# Designing a minibinder against a Xylariales ketoreductase domain protein

The target is a ketoreductase (KR) domain-containing protein from Xylariales.

Target sequence: MATASLEAANLFNVKGLVAVITGGGSGLGLMMAHALALNGAHKVYIIGRRQSVLEAASKSVPTNNIIPIVGDVLSKDSLASAVSQITSDVGYINIFIANSGIGGPQAALSKPLPPNSTLQDFIQSWSSVSIEEYEKTFELNVSAVWFSIMAFLPLLEKGNEKGNVAQRSQVLTTSSIAGFNGMAPSYRI

Starting binder: MKRIKTPDNELEIHVEDLPGGMAILQSIIRAPDITITMTHEAPASGEDRFIELAIENFEEFVELRS

Here is the predicted structure of the unmutated complex.
């Protein structure tokens, strides 16, 4: 385990890493997938709703280590299916990055949405959201991210058993990656 | 900041106020084998509910792993 300045090169070493990125087919999620894939990650699973977007993202690197999984992170059945596919393919992961959640005040709901509403449907409804409706949407988003973390927890535990990387398994959200470094934050400014 | 410890695990909760009645709300669960960092930007009025959810999630995490 890295403990000193002599281990500084290992602090940014992603060689052999297995990652899952929700919303990894475009935008910030794809940027993160590229950074991992081009710097020696073993596999980078990207989860999103649109197969064509994910396939284009997978082909955007020559390393052939970005693996598309079609899924909806707001659906527990879809999360279970994604976990099952990764379990069958590699059987472990080292990092889960929750990039698909709502992180800012731009989401607004004028009324409660139907049960099968997507994240995009929530965003589109936000223009006249009351404070109570906004707080409920925030609570749903926090809970949805937590459910996704718990779904992937067994794979993260298996990652600690593999010894393929020096770091222990981690879970991050997009805001924790972007918020303090001058990247497009979930909007501290 | 609020901190809750069990023998093997720790929850930290951070709140940073932002202009316009917004806040950055963060929870960090530290266990021997995993760190879970959740960060959200939300209206400051949601701080108490976020803290409640973070504690509930931490209790679930601890129970599942003991």
């Amino acid at each position: 385990m890295a403990t000193a300045s002599l281990e500084a090169a290992n602090l940014f070493n992603v060689k052999g890493l297995v990652a899952v990125i929700t919303g990894g087919g475009s935008g910030l999620g794809l940027m993160m997938a590229h950074a991992l894939a081009l710097n020696g990650a073993h596999k980078v699973y990207i989860i999103g709703r649109r197969q064509s977007v994910l396939e284009a993202a997978s082909k955007s690197v020559p390393t052939n280590n970005i693996i598309p999984i079609v899924g909806d992170v707001l659906s527990k059945d879809s999360l279970a299916s994604a976990v099952s596919q990764i379990t069958s393919d590699v059987g472990y992961i080292n990092i889960f990055i929750a990039n698909s959640g709502i992180g800012g005040p731009q989401a607004a709901l004028s009324k409660p949405l139907p049960p099968n509403s997507t994240l995009q449907d929530f965003i589109q409804s936000w223009s006249s959201v009351s404070i109570e409706e906004y707080e409920k949407t925030f609570e749903l988003n926090v809970s949805a991210v937590w459910f996704s973390i718990m779904a992937f927890l067994p794979l993260l535990e298996k990652g600690n058993e593999k010894g393929n990387v020096a770091q222990r398994s981690q879970v991050l959200t997009t805001s924790s990656i972007a918020g303090f470094n001058g990247m497009a934050p979930s909007y501290r400014i | 900041m609020k901190r809750i410890k069990t023998p093997d695990n720790e929850l930290e909760i951070h709140v940073e106020d932002l202009p316009g009645g917004m806040a950055i709300l963060q929870s960090i669960i530290r266990a021997p084998d995993i760190t879970i960092t959740m960060t959200h930007e939300a209206p400051a009025s949601g701080e108490d509910r976020f803290i409640e959810l973070a504690i509930e999630n931490f209790e679930e995490f601890v129970e599942l792993r003991s």

All structures and binding effects here are computed predictions, not measurements.

## 1. L18M/L53I

L18M/L53I scores far below the starting design, which remains the incumbent. Binder strand residue L18 has no stable target contact, while helix residue L53 rests against target E139 and V142. Beta-branched isoleucine may suit that helix poorly, but the mutant has no reliable pose and neither swap is tested alone.

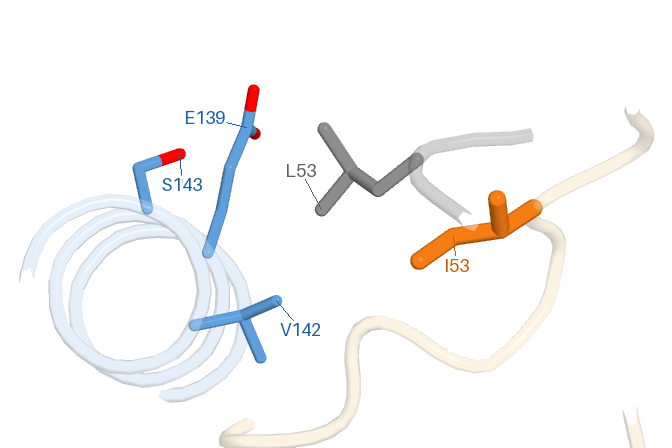
L53I overlaid on the earlier pose near target E139, V142 and S143, with the old side chain gray, the new one orange and target residues blue. Throughout, dashed lines are the polar contacts of just the one model drawn; the text goes by what most predictions agree on, which may be fewer bonds.

## 2. G46L

With G46L, the design is expected to be a stronger binder, and it becomes the incumbent. The loop glycine only grazes target E135 and F138, whereas leucine packs against both, plausibly covering exposed nonpolar surface. Binder E41 also gains a backbone hydrogen bond with target S175, although binder N57 loses its bond to target W146.

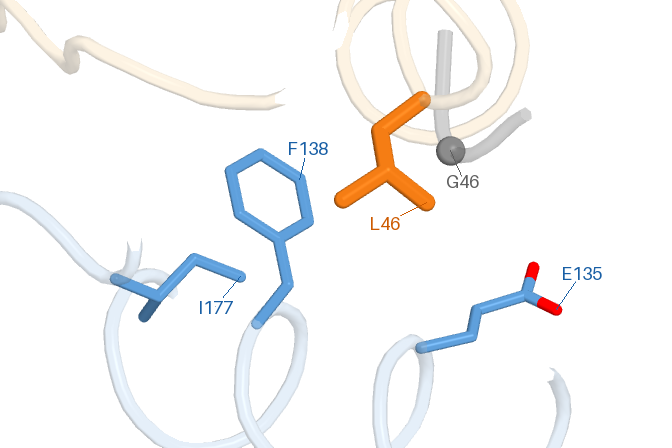
G46L with target E135, F138 and I177.

## 3. I36V

I36V scores below the incumbent and is dropped. Both side chains reach from the binder's fourth strand to target I149 and V171, but valine is one carbon smaller and probably fills the space less well. Binder E41's bond with target S175 also disappears.

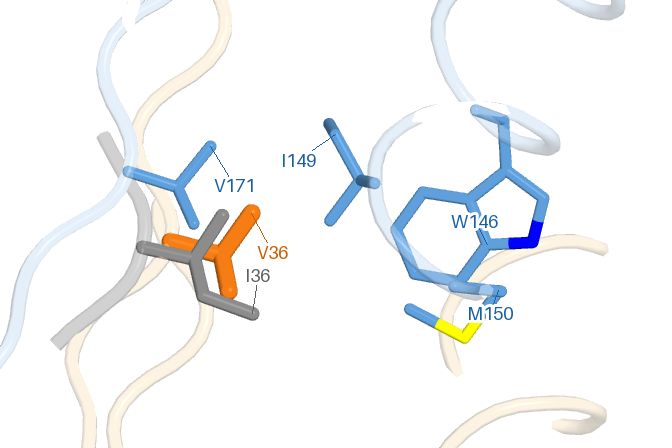
I36V with target W146, I149, M150 and V171.

## 4. L46D

The L46D mutant is expected to be a weaker binder, so leucine stays. Aspartate keeps the contact with target F138 but not E135, and binder H40 and E41 lose hydrogen bonds to target S175. A negative charge between an aromatic ring and a glutamate is probably unwelcome.

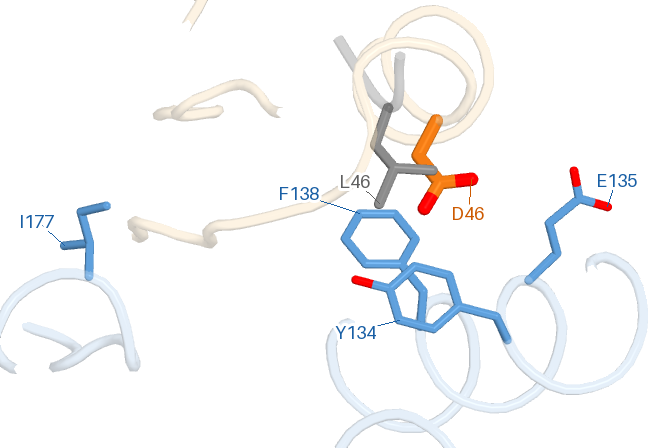
L46D with target Y134, E135, F138 and I177.

## 5. I34F/L46V

Together, I34F/L46V score below the incumbent and are set aside. On the binder's fourth strand, F34 extends isoleucine's contact with target L156 to L153 and E157. In the loop, V46 keeps target F138 but trades E135 for Y134. These contacts do not explain the decline.

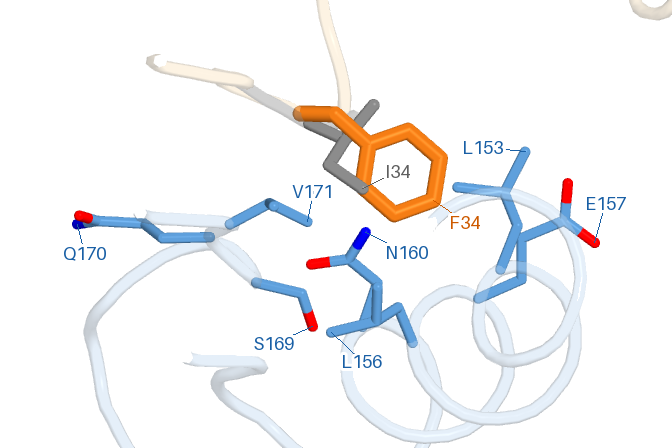
I34F with target L153, L156, E157 and neighbours.

## 6. T35F/R49Y

T35F/R49Y is expected to be a much weaker binder and is discarded. In the incumbent, T35 pairs with target V171 through the backbone, and helix residue R49 forms a salt bridge with target E139. Tyrosine cannot supply that charge, which may matter, but no dependable pose emerges to show either swap's effect.

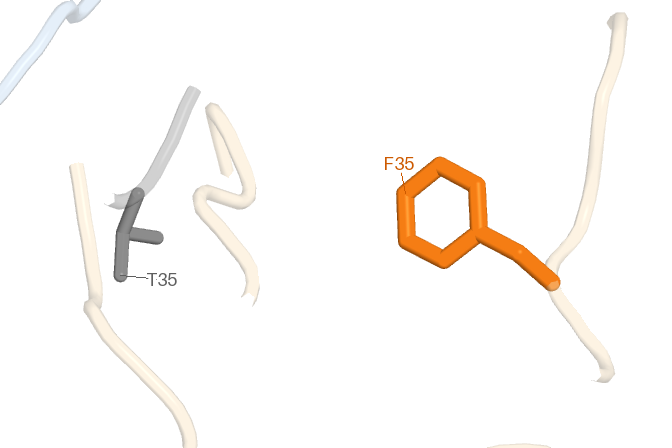
T35F overlaid on the earlier pose, with no target residue close enough to draw.

## 7. P32E/I34T

The incumbent holds, as P32E/I34T scores below it. Binder loop position 32 loses its backbone hydrogen bond to target R168, which glutamate only brushes. Threonine gives up isoleucine's packing on target L156 for glancing contacts with L153, N160 and S169, and may be too small and polar here. Binder I36 gains contact with target W146.

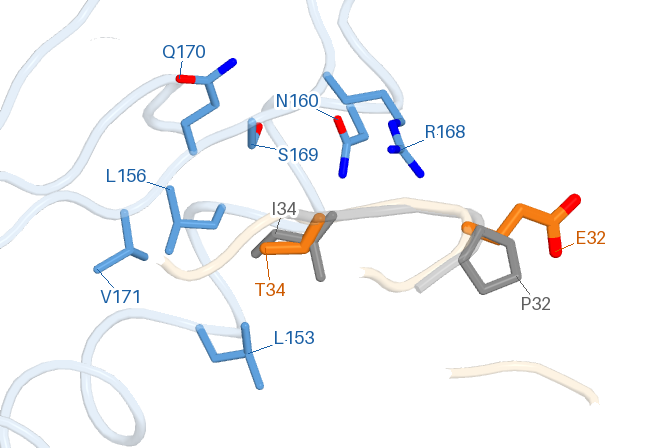
P32E/I34T with target L153, L156, N160, R168 and S169.

## 8. T37I/L46V

T37I/L46V scores above the incumbent and replaces it. Binder I37 keeps the backbone pairing with target V171 and T173 and adds packing on L172. V46 touches target E135 and F138, as leucine does, while binder P32 loses its bond to target R168. Isoleucine, a good strand former now meeting a nonpolar partner, is the likelier contributor, though it is not tested alone.

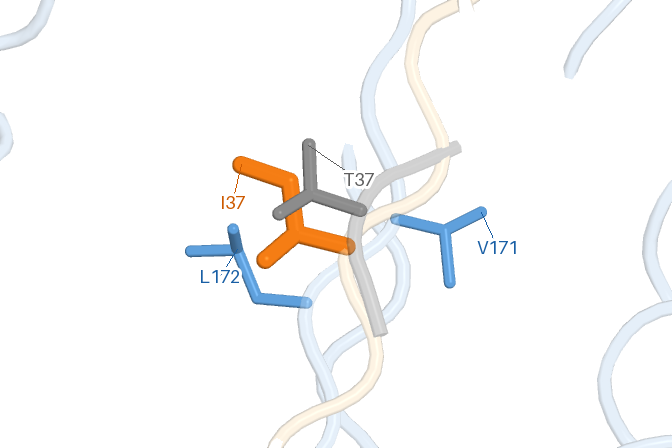
T37I with target V171 and L172.

## 9. P43R/S45G

P43R/S45G is expected to be a stronger binder, and both swaps carry forward. At the end of the binder's fourth strand, proline touches only target Y134. Arginine packs on W126, I131 and Y134, hydrogen-bonds to the V129 backbone, and bonds to Y134 through its own backbone. Its long stem and polar tip seem suited to this patch.

Binder loop residue S45 has no stable contact by this stage, and glycine just skims target I131 and E135. Binder P32 regains its bond to target R168, and binder A42 meets target Y134. The two swaps' contributions cannot be separated.

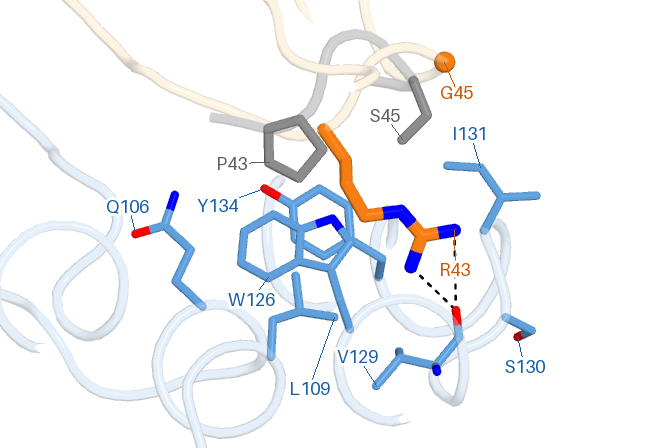
P43R/S45G with target W126, V129, I131 and Y134.

## 10. R43K/R49Y

R43K/R49Y scores far below the incumbent and is not kept. Binder K43 retains the interactions with target Y134 but loses W126, I131 and V129, suggesting that positive charge alone is insufficient. Binder Y49 still packs on target E135 and E139, but exchanges the E139 salt bridge for a hydrogen bond to E135. Either change could be costly.

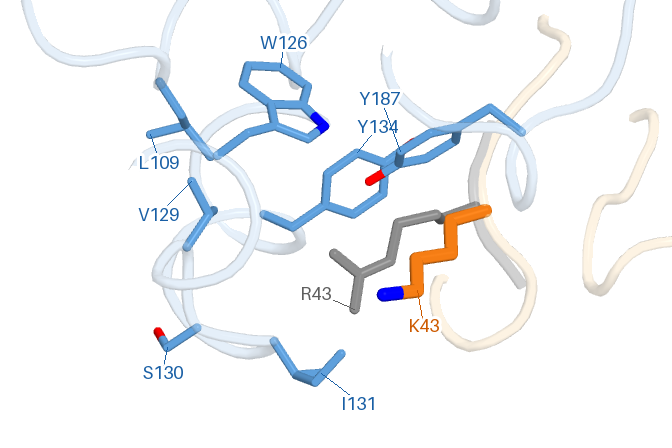
R43K with target W126, V129, I131 and Y134.

## 11. M38K/H40F

A much weaker binder is expected from M38K/H40F, so the incumbent stands. Both sit on the binder's fourth strand. K38 loses target V145 and brings a charge against W146 and I149, probably a poor environment for it. F40 keeps target F138 and V142 but trades S175 for V145. Between them, binder T39 loses its backbone pairing with target T173 and S175, leaving a different hydrogen bond to T173.

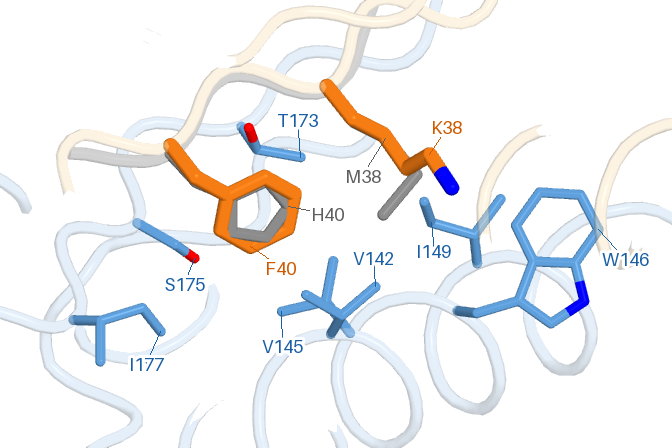
M38K/H40F with target V142, V145, W146, I149, T173 and S175.

## 12. E60D

E60D scores about level with the incumbent and is not adopted. The binder's helix glutamate hydrogen-bonds to target W146, while the shorter aspartate makes no lasting contact. That bond appears dispensable.

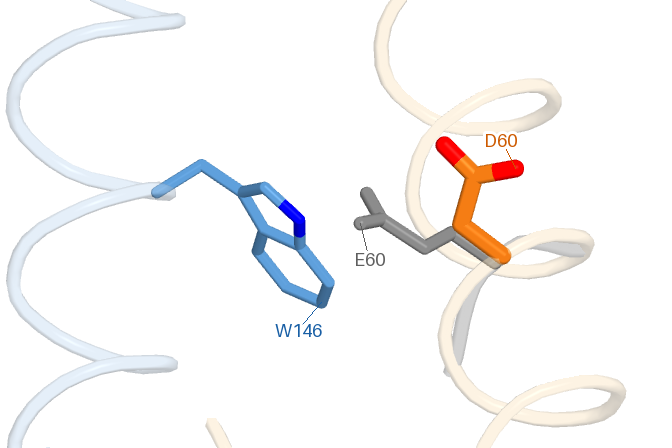
E60D with target W146.

## 13. R43L/N57Q

The R43L/N57Q mutant scores below the incumbent and is dropped. Like lysine, binder L43 keeps target Y134 but loses W126, I131 and V129, and binder A42 also leaves Y134. On the binder's helix, Q57 rests on target W146 as asparagine does, so losing arginine is the more plausible cause.

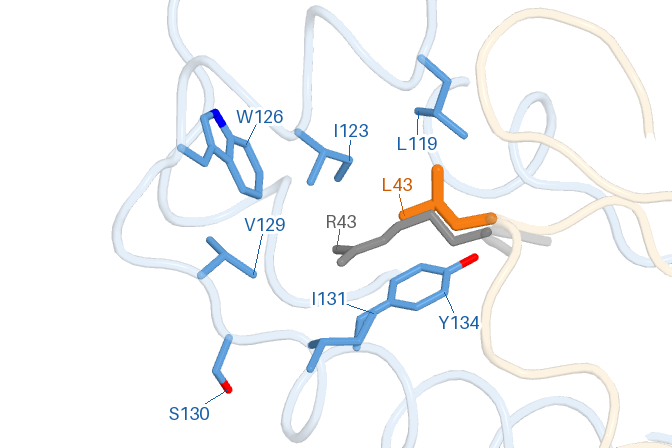
R43L with target W126, V129, I131 and Y134.

## 14. L25Y

L25Y is expected to bind about as well as the incumbent, which stays. Either side chain on the binder's third strand packs against target F138. Binder E41 gains a backbone bond with target I177, while binder H40 and V46 lose target F138 and Y134, respectively. These changes may offset each other.

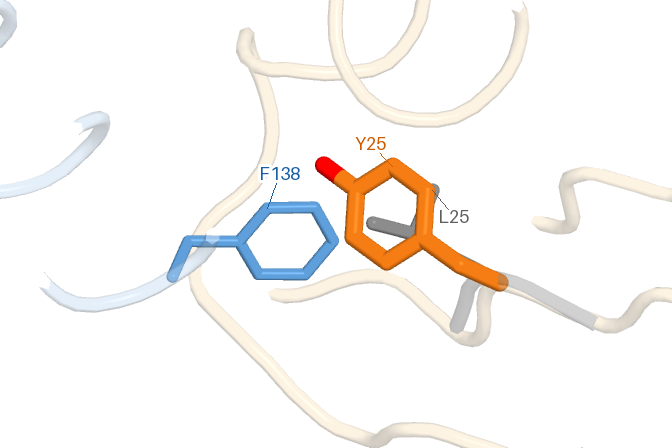
L25Y with target F138.

## 15. P32I/I36K

P32I/I36K scores far below the incumbent and is discarded. Beforehand, binder P32 bonds to target R168 through its backbone, and binder I36 lies against target W146, I149 and V171. Burying lysine there is probably costly, but with two swaps and no trustworthy pose, the cause is uncertain.

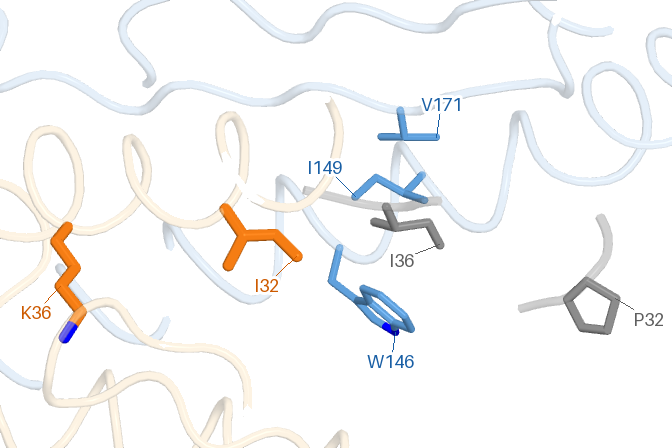
P32I/I36K overlaid on the earlier pose near target W146, I149 and V171.

## The best design

Mutant 9 is the best overall, carrying T37I/P43R/S45G/G46V relative to the start. It is expected to be a much stronger binder than the starting design, and its interface is confidently modelled.

Final binder: MKRIKTPDNELEIHVEDLPGGMAILQSIIRAPDITIIMTHEARAGVEDRFIELAIENFEEFVELRS

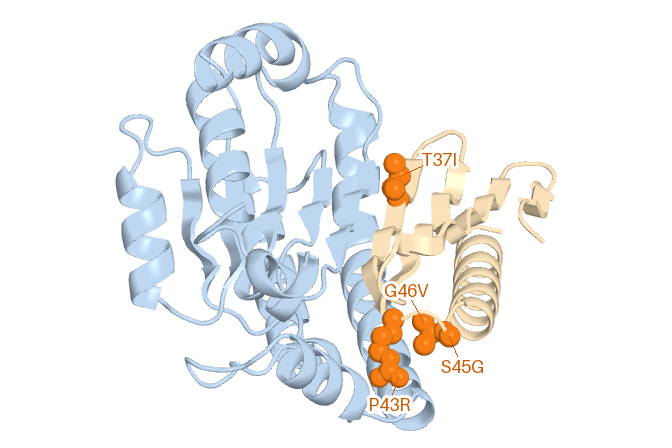
The final complex, with the target pale blue, the binder pale orange and side chains that differ from the start as orange spheres.

## What this target wants

The predictions favor a binder strand, positions 35 to 41, whose backbone pairs with target V171, T173 and S175. Along it they favor nonpolar side chains: I34 against target L156, I36 and M38 against W146 and I149, and I37 against L172. Binder H40 and leucine or valine at 46 help cover target F138.

They also favor arginine at binder 43, reaching target W126, V129, I131 and Y134, and at 49, pairing with target E139, though this evidence comes from double swaps. Binder 25 accepts leucine or tyrosine, and 60 either acidic residue.

The predictions argue against shrinking binder I36 or putting aspartate at 46. Less certainly, they disfavor lysine at 36 or 38, threonine or phenylalanine at 34, and replacing either of those arginines.